A phenylalanine on a loop of the gliding motility lipoprotein GldH, from Bacteroidota, was the landmark of this site, touched by two helices of an 81-residue minibinder. Every structure and outcome here was computed, and none was measured in an assay.

The target: MKKFLILVSLFTFLIVGCRKTENLISFHYFDKDIWKRFDFVQFSFNIKDTETEWDVWIIVEHTPAFEGRSLPLSIEMITPSGDSRILDLEAYLRSTKDGNYLGEAKEDYYVVKTLSFQGIRFNEKGICKFEIENYNHKYYTQGVKTLGIEFKRAE

The starting binder: SHPGETEAERYRRKLIRQARKMIDFARWLMRRFQEEGPEENRPTLEILERFERILQAMVEGNDPNLRVLEEILITLDEINS

Folding the sequences together gives this model.
């Protein structure tokens, strides 16, 4: 009797734990590493947790073919409740001081993570949407391999 | 906030916002070419003034045209190079 109750409690804990780990990161891959100015990038996340505070990180994977020091972005977040927030964000890929690459070096590209929305707590479950616009002056932005969104617990 | 907005309405809103940014860019280029020499740059300034008028009409009419935005931006990029 006592051993059965312990097993049922452990099993319930495992089921709840599994549902908390879904859908925290998503990527978009650009054809030929080119991001055209009017190709808006969309992401969707299924929010299952209304208790956690989240920081939303923008991930840019770029090559040396990227021209300039930063990638200017506009990020719209539409929460499950239908609230819309817009944030204009400069993703710095190279230092403004010395021009050095800021990202984690990989064999032929760099990974840069930039904080966007900070301390987000969702007031209901459901689909959270992001739409990211490219505000670089060029019609063709070369050297952008990947754009990503990652949710991390706020500290 | 944009409650009840359709996907097409959101796309249009975003294209209008893009058009406003392109007006700022065209104006910045016009200032540069004016400072460098308004007479020697007159053909370029006339093109930029036309682009500004076209973009402004899109914004005022809430009637953006993606193909026209693309063509103007490609040309602005060439002018800036």
């Amino acid at each position: 009797m006592k051993k059965f109750l312990i097993l049922v409690s452990l099993f319930t804990f495992l089921i709840v734990g599994c549902r908390k780990t879904e859908n925290l990161i998503s990527f978009h891959y650009f054809d030929k590493d080119i991001w055209k100015r009017f190709d808006f990038v969309q992401f969707s996340f299924n929010i299952k947790d209304t208790e956690t505070e989240w920081d939303v990180w923008i991930i840019v994977e770029h090559t040396p073919a990227f021209e300039g020091r930063s990638l200017p972005l506009s990020i719209e977040m539409i929460t499950p409740s239908g609230d819309s927030r817009i944030l204009d964000l400069e993703a710095y890929l190279r230092s403004t001081k010395d021009g050095n690459y800021l990202g984690e070096a990989k064999e032929d590209y760099y990974v840069v993570k930039t904080l966007s929305f900070q301390g987000i707590r969702f007031n209901e479950k459901g689909i959270c949407k992001f739409e990211i616009e490219n505000y670089n002056h060029k019609y063709y932005t070369q050297g952008v391999k990947t754009l990503g969104i990652e949710f991390k617990r706020a500290e | 906030s944009h409650p009840g907005e359709t996907e097409a309405e959101r796309y249009r809103r975003k294209l209008i916002r893009q058009a406003r940014k392109m007006i700022d860019f065209a104006r910045w280029l016009m200032r540069r070419f004016q400072e460098e020499g308004p007479e020697e740059n007159r053909p370029t300034l006339e093109i930029l003034e036309r682009f500004e008028r076209i973009l402004q009409a899109m914004v005022e009419g809430n009637d953006p045209n993606l193909r026209v935005l693309e063509e103007i931006l490609i040309t602005l990029d060439e002018i800036n190079s």

That phenylalanine was the target's Phe38. The binder's third helix lay against it and Tyr139, while the first also reached across target strands bearing the acidic Glu76, Glu131 and Glu133. In each round, a script made an edit to the best binder so far, the incumbent.

## Round 1: Leu73Ala

Leu73, in the binder's third helix, rested against the target's Arg37, Phe38 and Tyr139. In the prediction, Leu73Ala seemed strongly unfavorable to binding. No reliable pose emerged, probably because a lone methyl group could not fill the space among those residues.

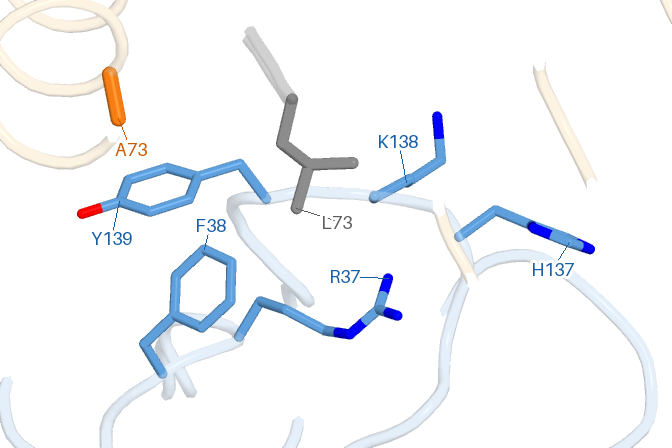
Leu73Ala is overlaid on the earlier pose, with the old side chain gray, the new one orange, and target residues including Arg37, Phe38 and Tyr139 blue. Throughout, dashed lines are the polar contacts of just the one model drawn; the text follows the consensus of the predictions, so the two can differ.

## Round 2: Glu70Asp

Glu70Asp shortened a binder side chain that touched the target's Phe38 and Tyr139 and hydrogen-bonded to the latter. The predicted outcome was a steep decline. Aspartate kept only the packing on Tyr139, suggesting that the charge was of little use without glutamate's reach.

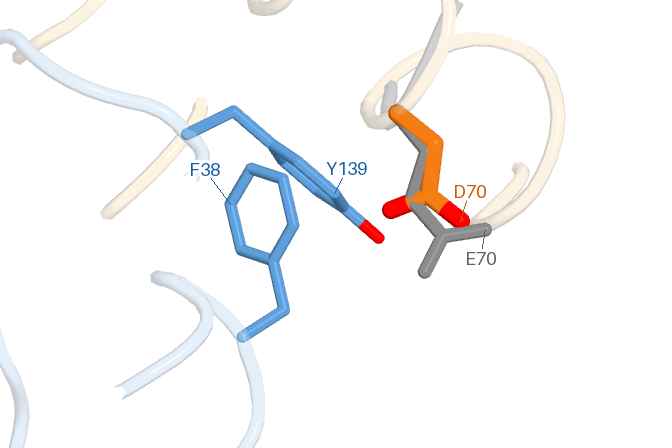
Glu70Asp is shown with the target's Phe38 and Tyr139.

## Round 3: Leu66Phe

The binder's Leu66 also leaned on the target's Phe38. Leu66Phe was computed to be unfavorable for binding. The new ring still met Phe38, but the binder's Glu70 no longer did, so the extra bulk may have disturbed the surrounding fit.

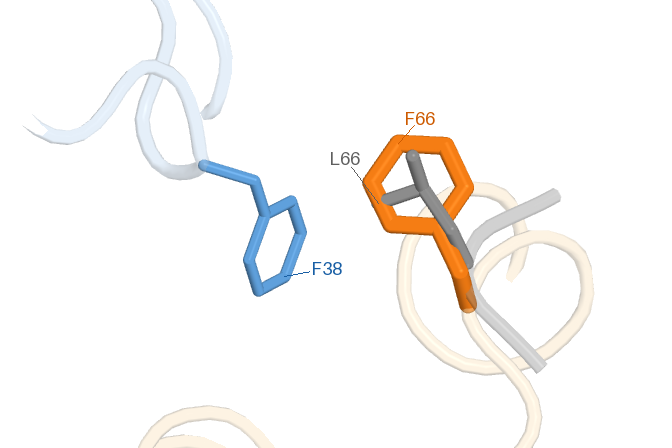
Leu66Phe appears beside the target's Phe38.

## Round 4: Gln18Phe

In the binder's first helix, Gln18 hydrogen-bonded to the target's Arg37 and Glu133 while nestling among Phe38, Phe40 and Tyr135. Now, with Gln18Phe, predicted binding got far worse. The binder could not be placed confidently. Aromatic as the surroundings were, they apparently called for a slim amide able to donate and accept hydrogen bonds.

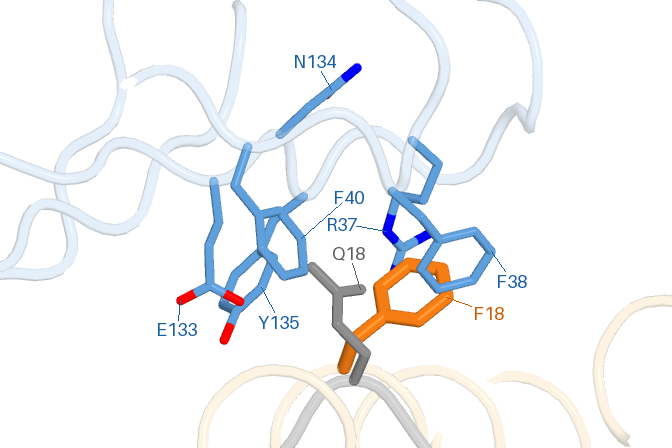
Gln18Phe is overlaid on the earlier pose, among the target's Arg37, Phe38, Phe40, Glu133 and Tyr135.

## Round 5: Leu69Asp

Leu69Asp put a charge where the binder had packed against the target's Phe38. Per the model, binding moved sharply downward. Aspartate found no steady partner, and the binder's Leu66 lost Phe38 too. A carboxylate, which prefers water, was presumably a poor neighbor for that ring.

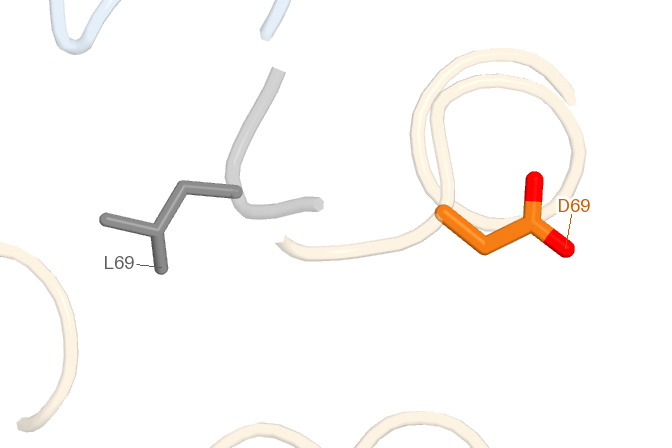
Leu69Asp is shown with the old binder laid onto the new pose and no target residue close enough to draw.

## Round 6: Arg17Tyr

The binder's Arg17 formed a salt bridge with the target's Asp88, hydrogen-bonded to Ser74 and Tyr135, and lay against Tyr135. Placed in the incumbent, Arg17Tyr seemed very unfavorable to modelled binding. Only the packing survived, and it apparently could not replace the polar links.

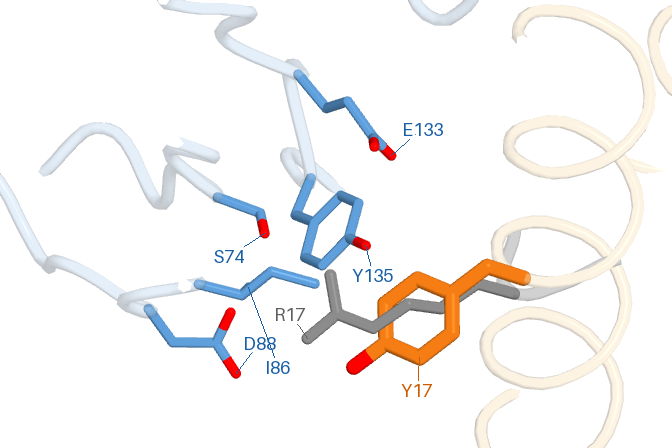
Arg17Tyr is shown with the target's Ser74, Asp88 and Tyr135.

## Round 7: Arg10Asn

The starting design, still the incumbent, next received Arg10Asn, at a first-helix position touching the target's Ile78. The predicted outcome was an improvement, and the edit was carried forward.

Asparagine hydrogen-bonded to the target's Glu131. The binder's N-terminal loop also joined in, its Ser1, His2 and Pro3 meeting the target's Glu131, Glu76 and Gly82, respectively. The shorter side chain may have made room for that loop, outweighing lost salt bridges to the target's Lys129 and Asp88.

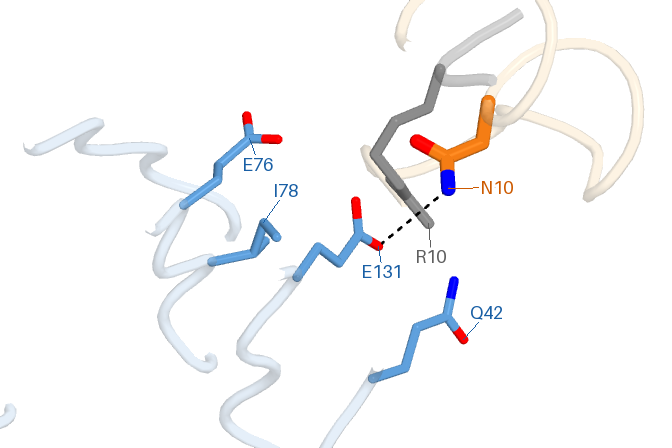
Arg10Asn appears with the target's Gln42, Glu76, Ile78 and Glu131.

## Round 8: Tyr11Ser

In the new incumbent, Tyr11 lay on the target's Phe40 and hydrogen-bonded to the backbone of Phe38. Tyr11Ser was predicted to be unfavorable for binding. Serine made no lasting contact, its hydroxyl probably held too close to the helix to reach.

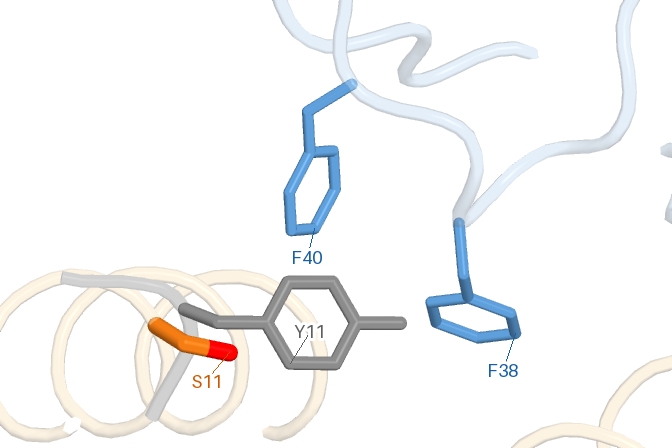
Tyr11Ser is shown with the target's Phe38 and Phe40.

## Round 9: Arg13Ala

The binder's Arg13, also in the first helix, paired with the target's Glu76. When it came to Arg13Ala, computed binding got much worse. The salt bridge vanished, along with contacts made by the binder's first three residues, hinting that arginine had helped hold that end in place.

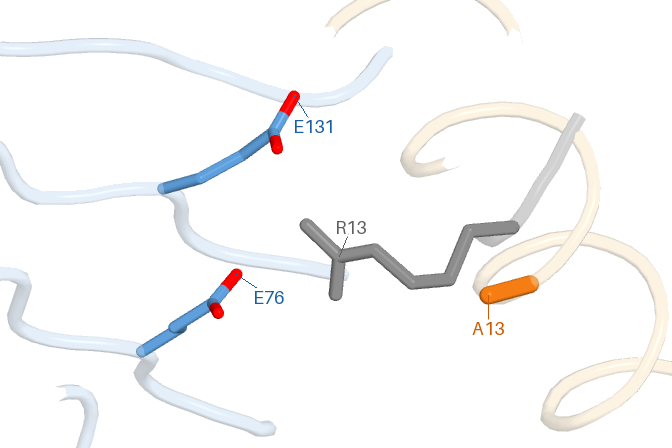
Arg13Ala appears with the target's Glu76 and Glu131.

## Round 10: Ile74Met

Back on the binder's third helix, Ile74 touched the target's Tyr139. After Ile74Met, modelled binding moved downward relative to the incumbent. Methionine touched the same ring, so the contacts did not explain the decline.

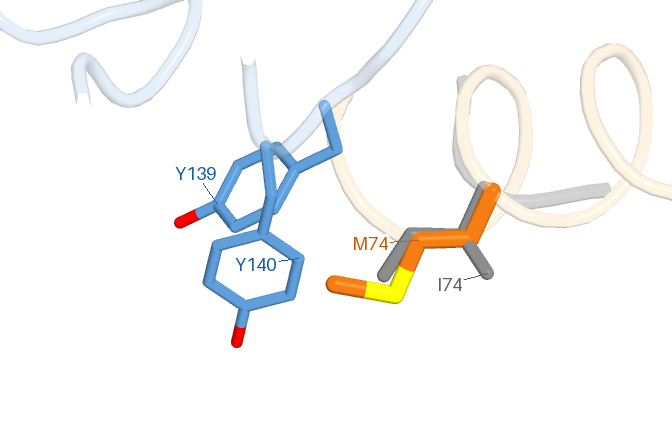
Ile74Met is shown with the target's Tyr139 and Tyr140.

## Round 11: Lys14His

Lys14, in the binder's first helix, lay against the target's Phe40 and formed salt bridges with Glu76, Glu131 and Glu133. Lys14His seemed favorable to predicted binding, and it joined Arg10Asn in the incumbent.

Histidine kept the packing and hydrogen-bonded to Glu131 and Glu133. Nearby, the binder's Arg13 gained a salt bridge to the target's Glu131, and its Arg17 gained one to Glu76. Perhaps the compact polar ring suited this spot while the arginines took over pairing with the acids.

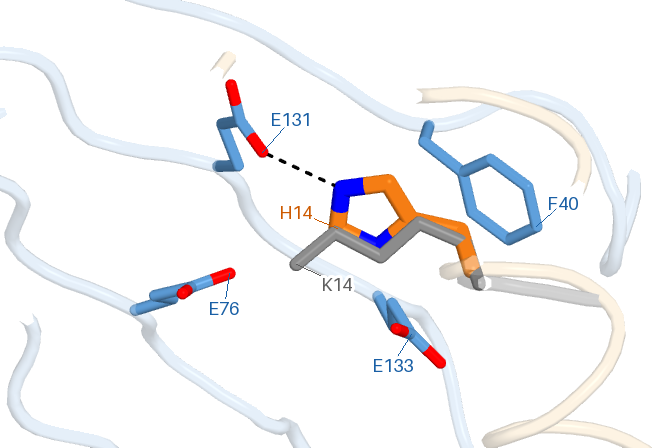
Lys14His appears among the target's Phe40, Glu76, Glu131 and Glu133.

## Round 12: Arg17Phe

Arg17Phe replaced a binder arginine that by now bridged the target's Glu76 and Glu133. The computed outcome was a decline. Phenylalanine packed against the target's Ile86 and Glu133, but, as with tyrosine, a ring seemed a poor trade for a positive charge on this acidic surface.

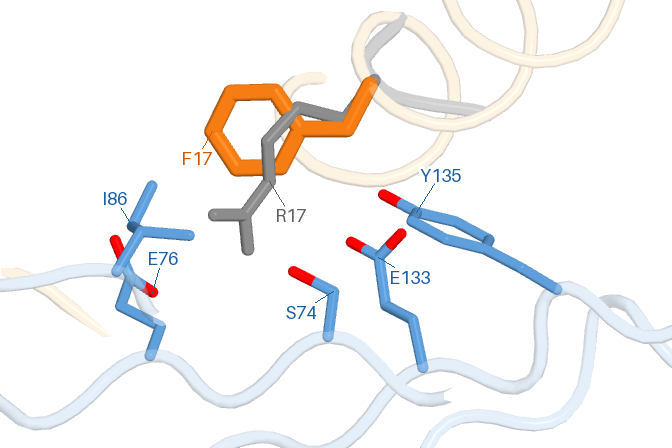
Arg17Phe is shown with the target's Glu76, Ile86 and Glu133.

## Round 13: Leu69Asn

The binder's Leu69 still rested on the target's Phe38. Leu69Asn was predicted to be highly unfavorable for binding, and gave no dependable pose. Since neutral asparagine fared badly just as aspartate had, the likely problem was the loss of hydrophobic packing.

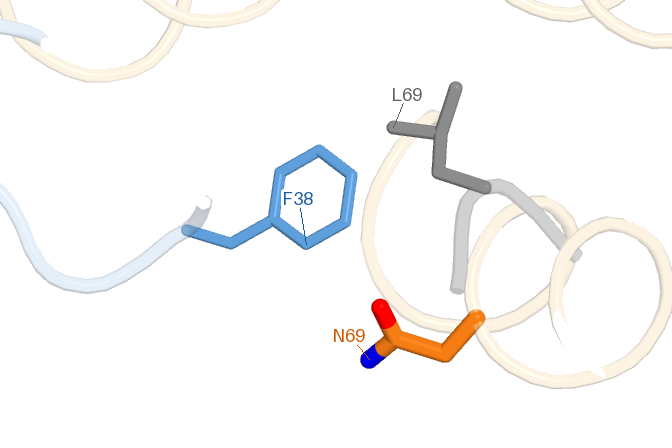
Leu69Asn is overlaid on the earlier pose, beside the target's Phe38.

## Round 14: Glu70Ile

The binder's Glu70 still touched the target's Phe38 and hydrogen-bonded to Tyr139. With Glu70Ile, expected binding got far worse, leaving the pose uncertain. Taken with the aspartate result, this suggested a need for both length and a hydrogen-bond acceptor.

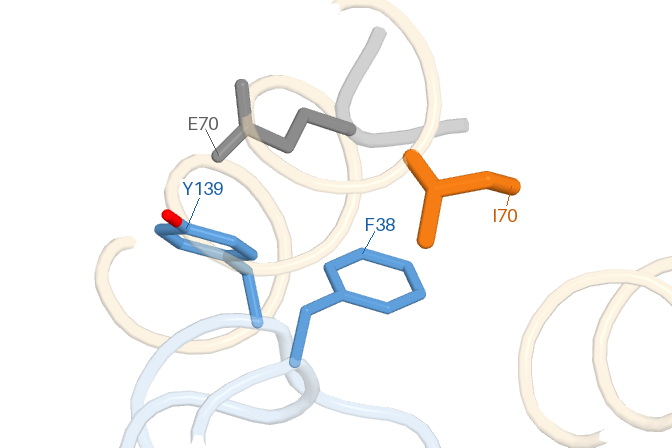
Glu70Ile is overlaid on the earlier pose, with the target's Phe38 and Tyr139.

## Round 15: Tyr11Leu

Tyr11Leu revisited the binder tyrosine spanning the target's Phe40 and the Phe38 backbone. Per the model, binding moved steeply downward, and no trustworthy pose was found. Hydrophobicity alone apparently could not replace a ring tipped with a hydroxyl, though the contacts left unexplained why this drop exceeded serine's.

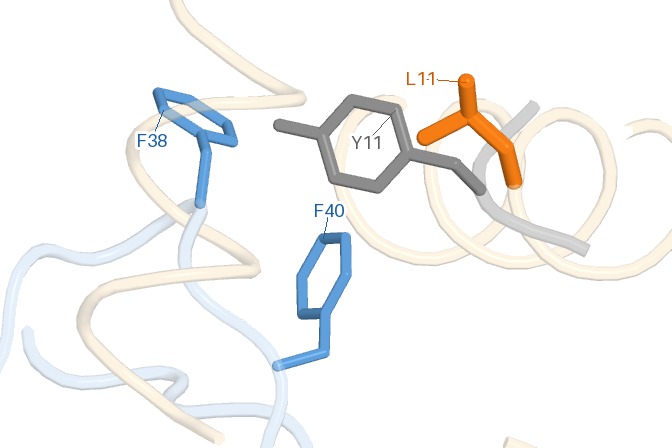
Tyr11Leu is overlaid on the earlier pose, with the target's Phe38 and Phe40.

## Round 16: Pro3Ala

Pro3, in the binder's N-terminal loop, sat against the target's Gly82. Pro3Ala seemed strongly unfavorable to computed binding. Alanine held no steady contact, and the binder's Ser1 lost its hydrogen bonds. Proline's rigidity may have kept the loop in position.

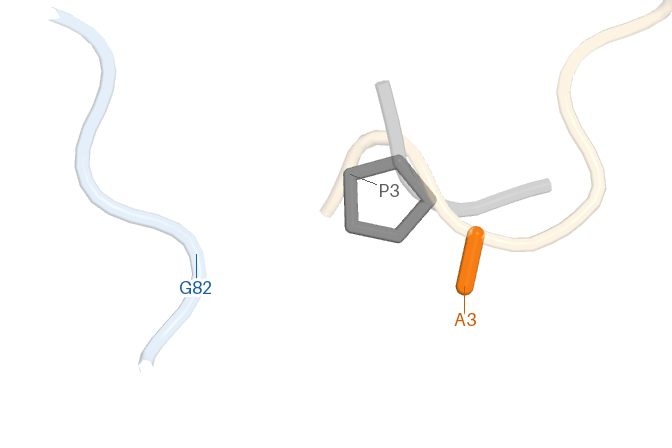
Pro3Ala appears beside the target's Gly82.

## Round 17: Ser1Arg

Ser1Arg changed the binder's first residue, which hydrogen-bonded to the target's Lys129 and, through its own backbone, to Glu131. The predicted outcome was a large decline, without a convincing pose. A long, positive side chain may have crowded or repelled Lys129.

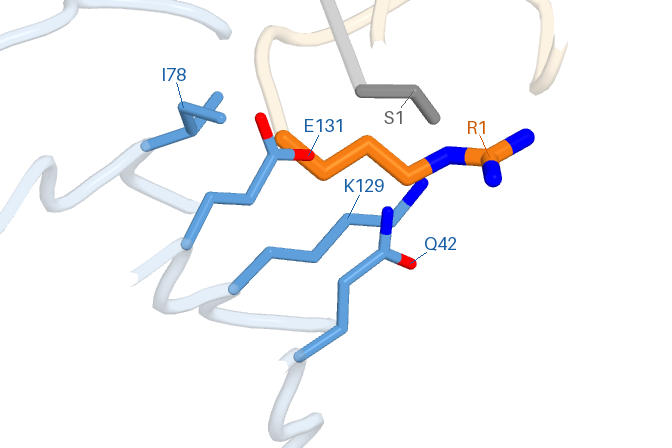
Ser1Arg is overlaid on the earlier pose, with the target's Gln42, Ile78, Lys129 and Glu131.

## Round 18: Phe25Thr

Farther along the binder's first helix, Phe25 lay against the target's His137. Phe25Thr was very unfavorable for modelled binding. The binder's placement became uncertain, plausibly because threonine was too small to replace the contact between rings and less suited to a helix.

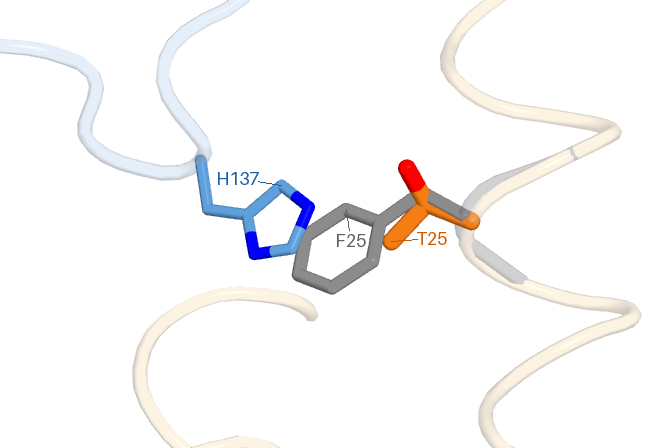
Phe25Thr is overlaid on the earlier pose, beside the target's His137.

## Round 19: Leu73Ser

The binder's Leu73 remained among the target's Arg37, Phe38 and Tyr139. As for Leu73Ser, predicted binding got much worse. Like alanine, serine yielded no reliable pose, again pointing to a need for hydrophobic bulk.

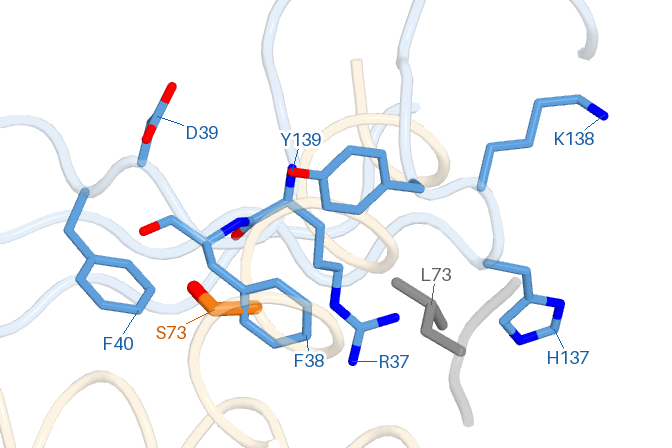
Leu73Ser is overlaid on the earlier pose, among target residues including Arg37, Phe38 and Tyr139.

## What the predictions favored

The best design carried Arg10Asn+Lys14His and was predicted to bind far better than the start, with a confidently modelled interface.

Its sequence: SHPGETEAENYRRHLIRQARKMIDFARWLMRRFQEEGPEENRPTLEILERFERILQAMVEGNDPNLRVLEEILITLDEINS

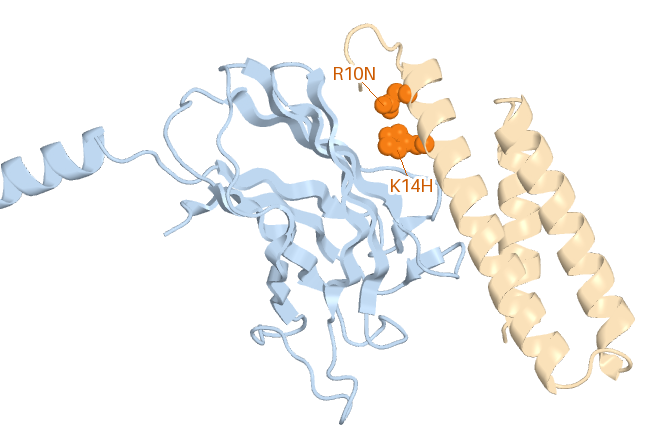
The final complex is shown with the target pale blue, the binder pale orange, and the side chains that differ from the start as orange spheres.

So what did this target want? Around its Phe38 and Tyr139, the predictions favored binder leucines at 66, 69 and 73, isoleucine at 74, and a glutamate at 70 long enough to hydrogen-bond. On the first helix, they favored the amide of Gln18 and the rings of Tyr11 and Phe25.

Over the target's acidic strands, they favored compact hydrogen-bonding residues at binder positions 10 and 14, arginines at 13 and 17, and a loop retaining Ser1 and Pro3. They argued against small or polar replacements for the leucines at 69 and 73, extra bulk at 1 or 66, and aromatic rings in place of the polar contacts at 17 and 18.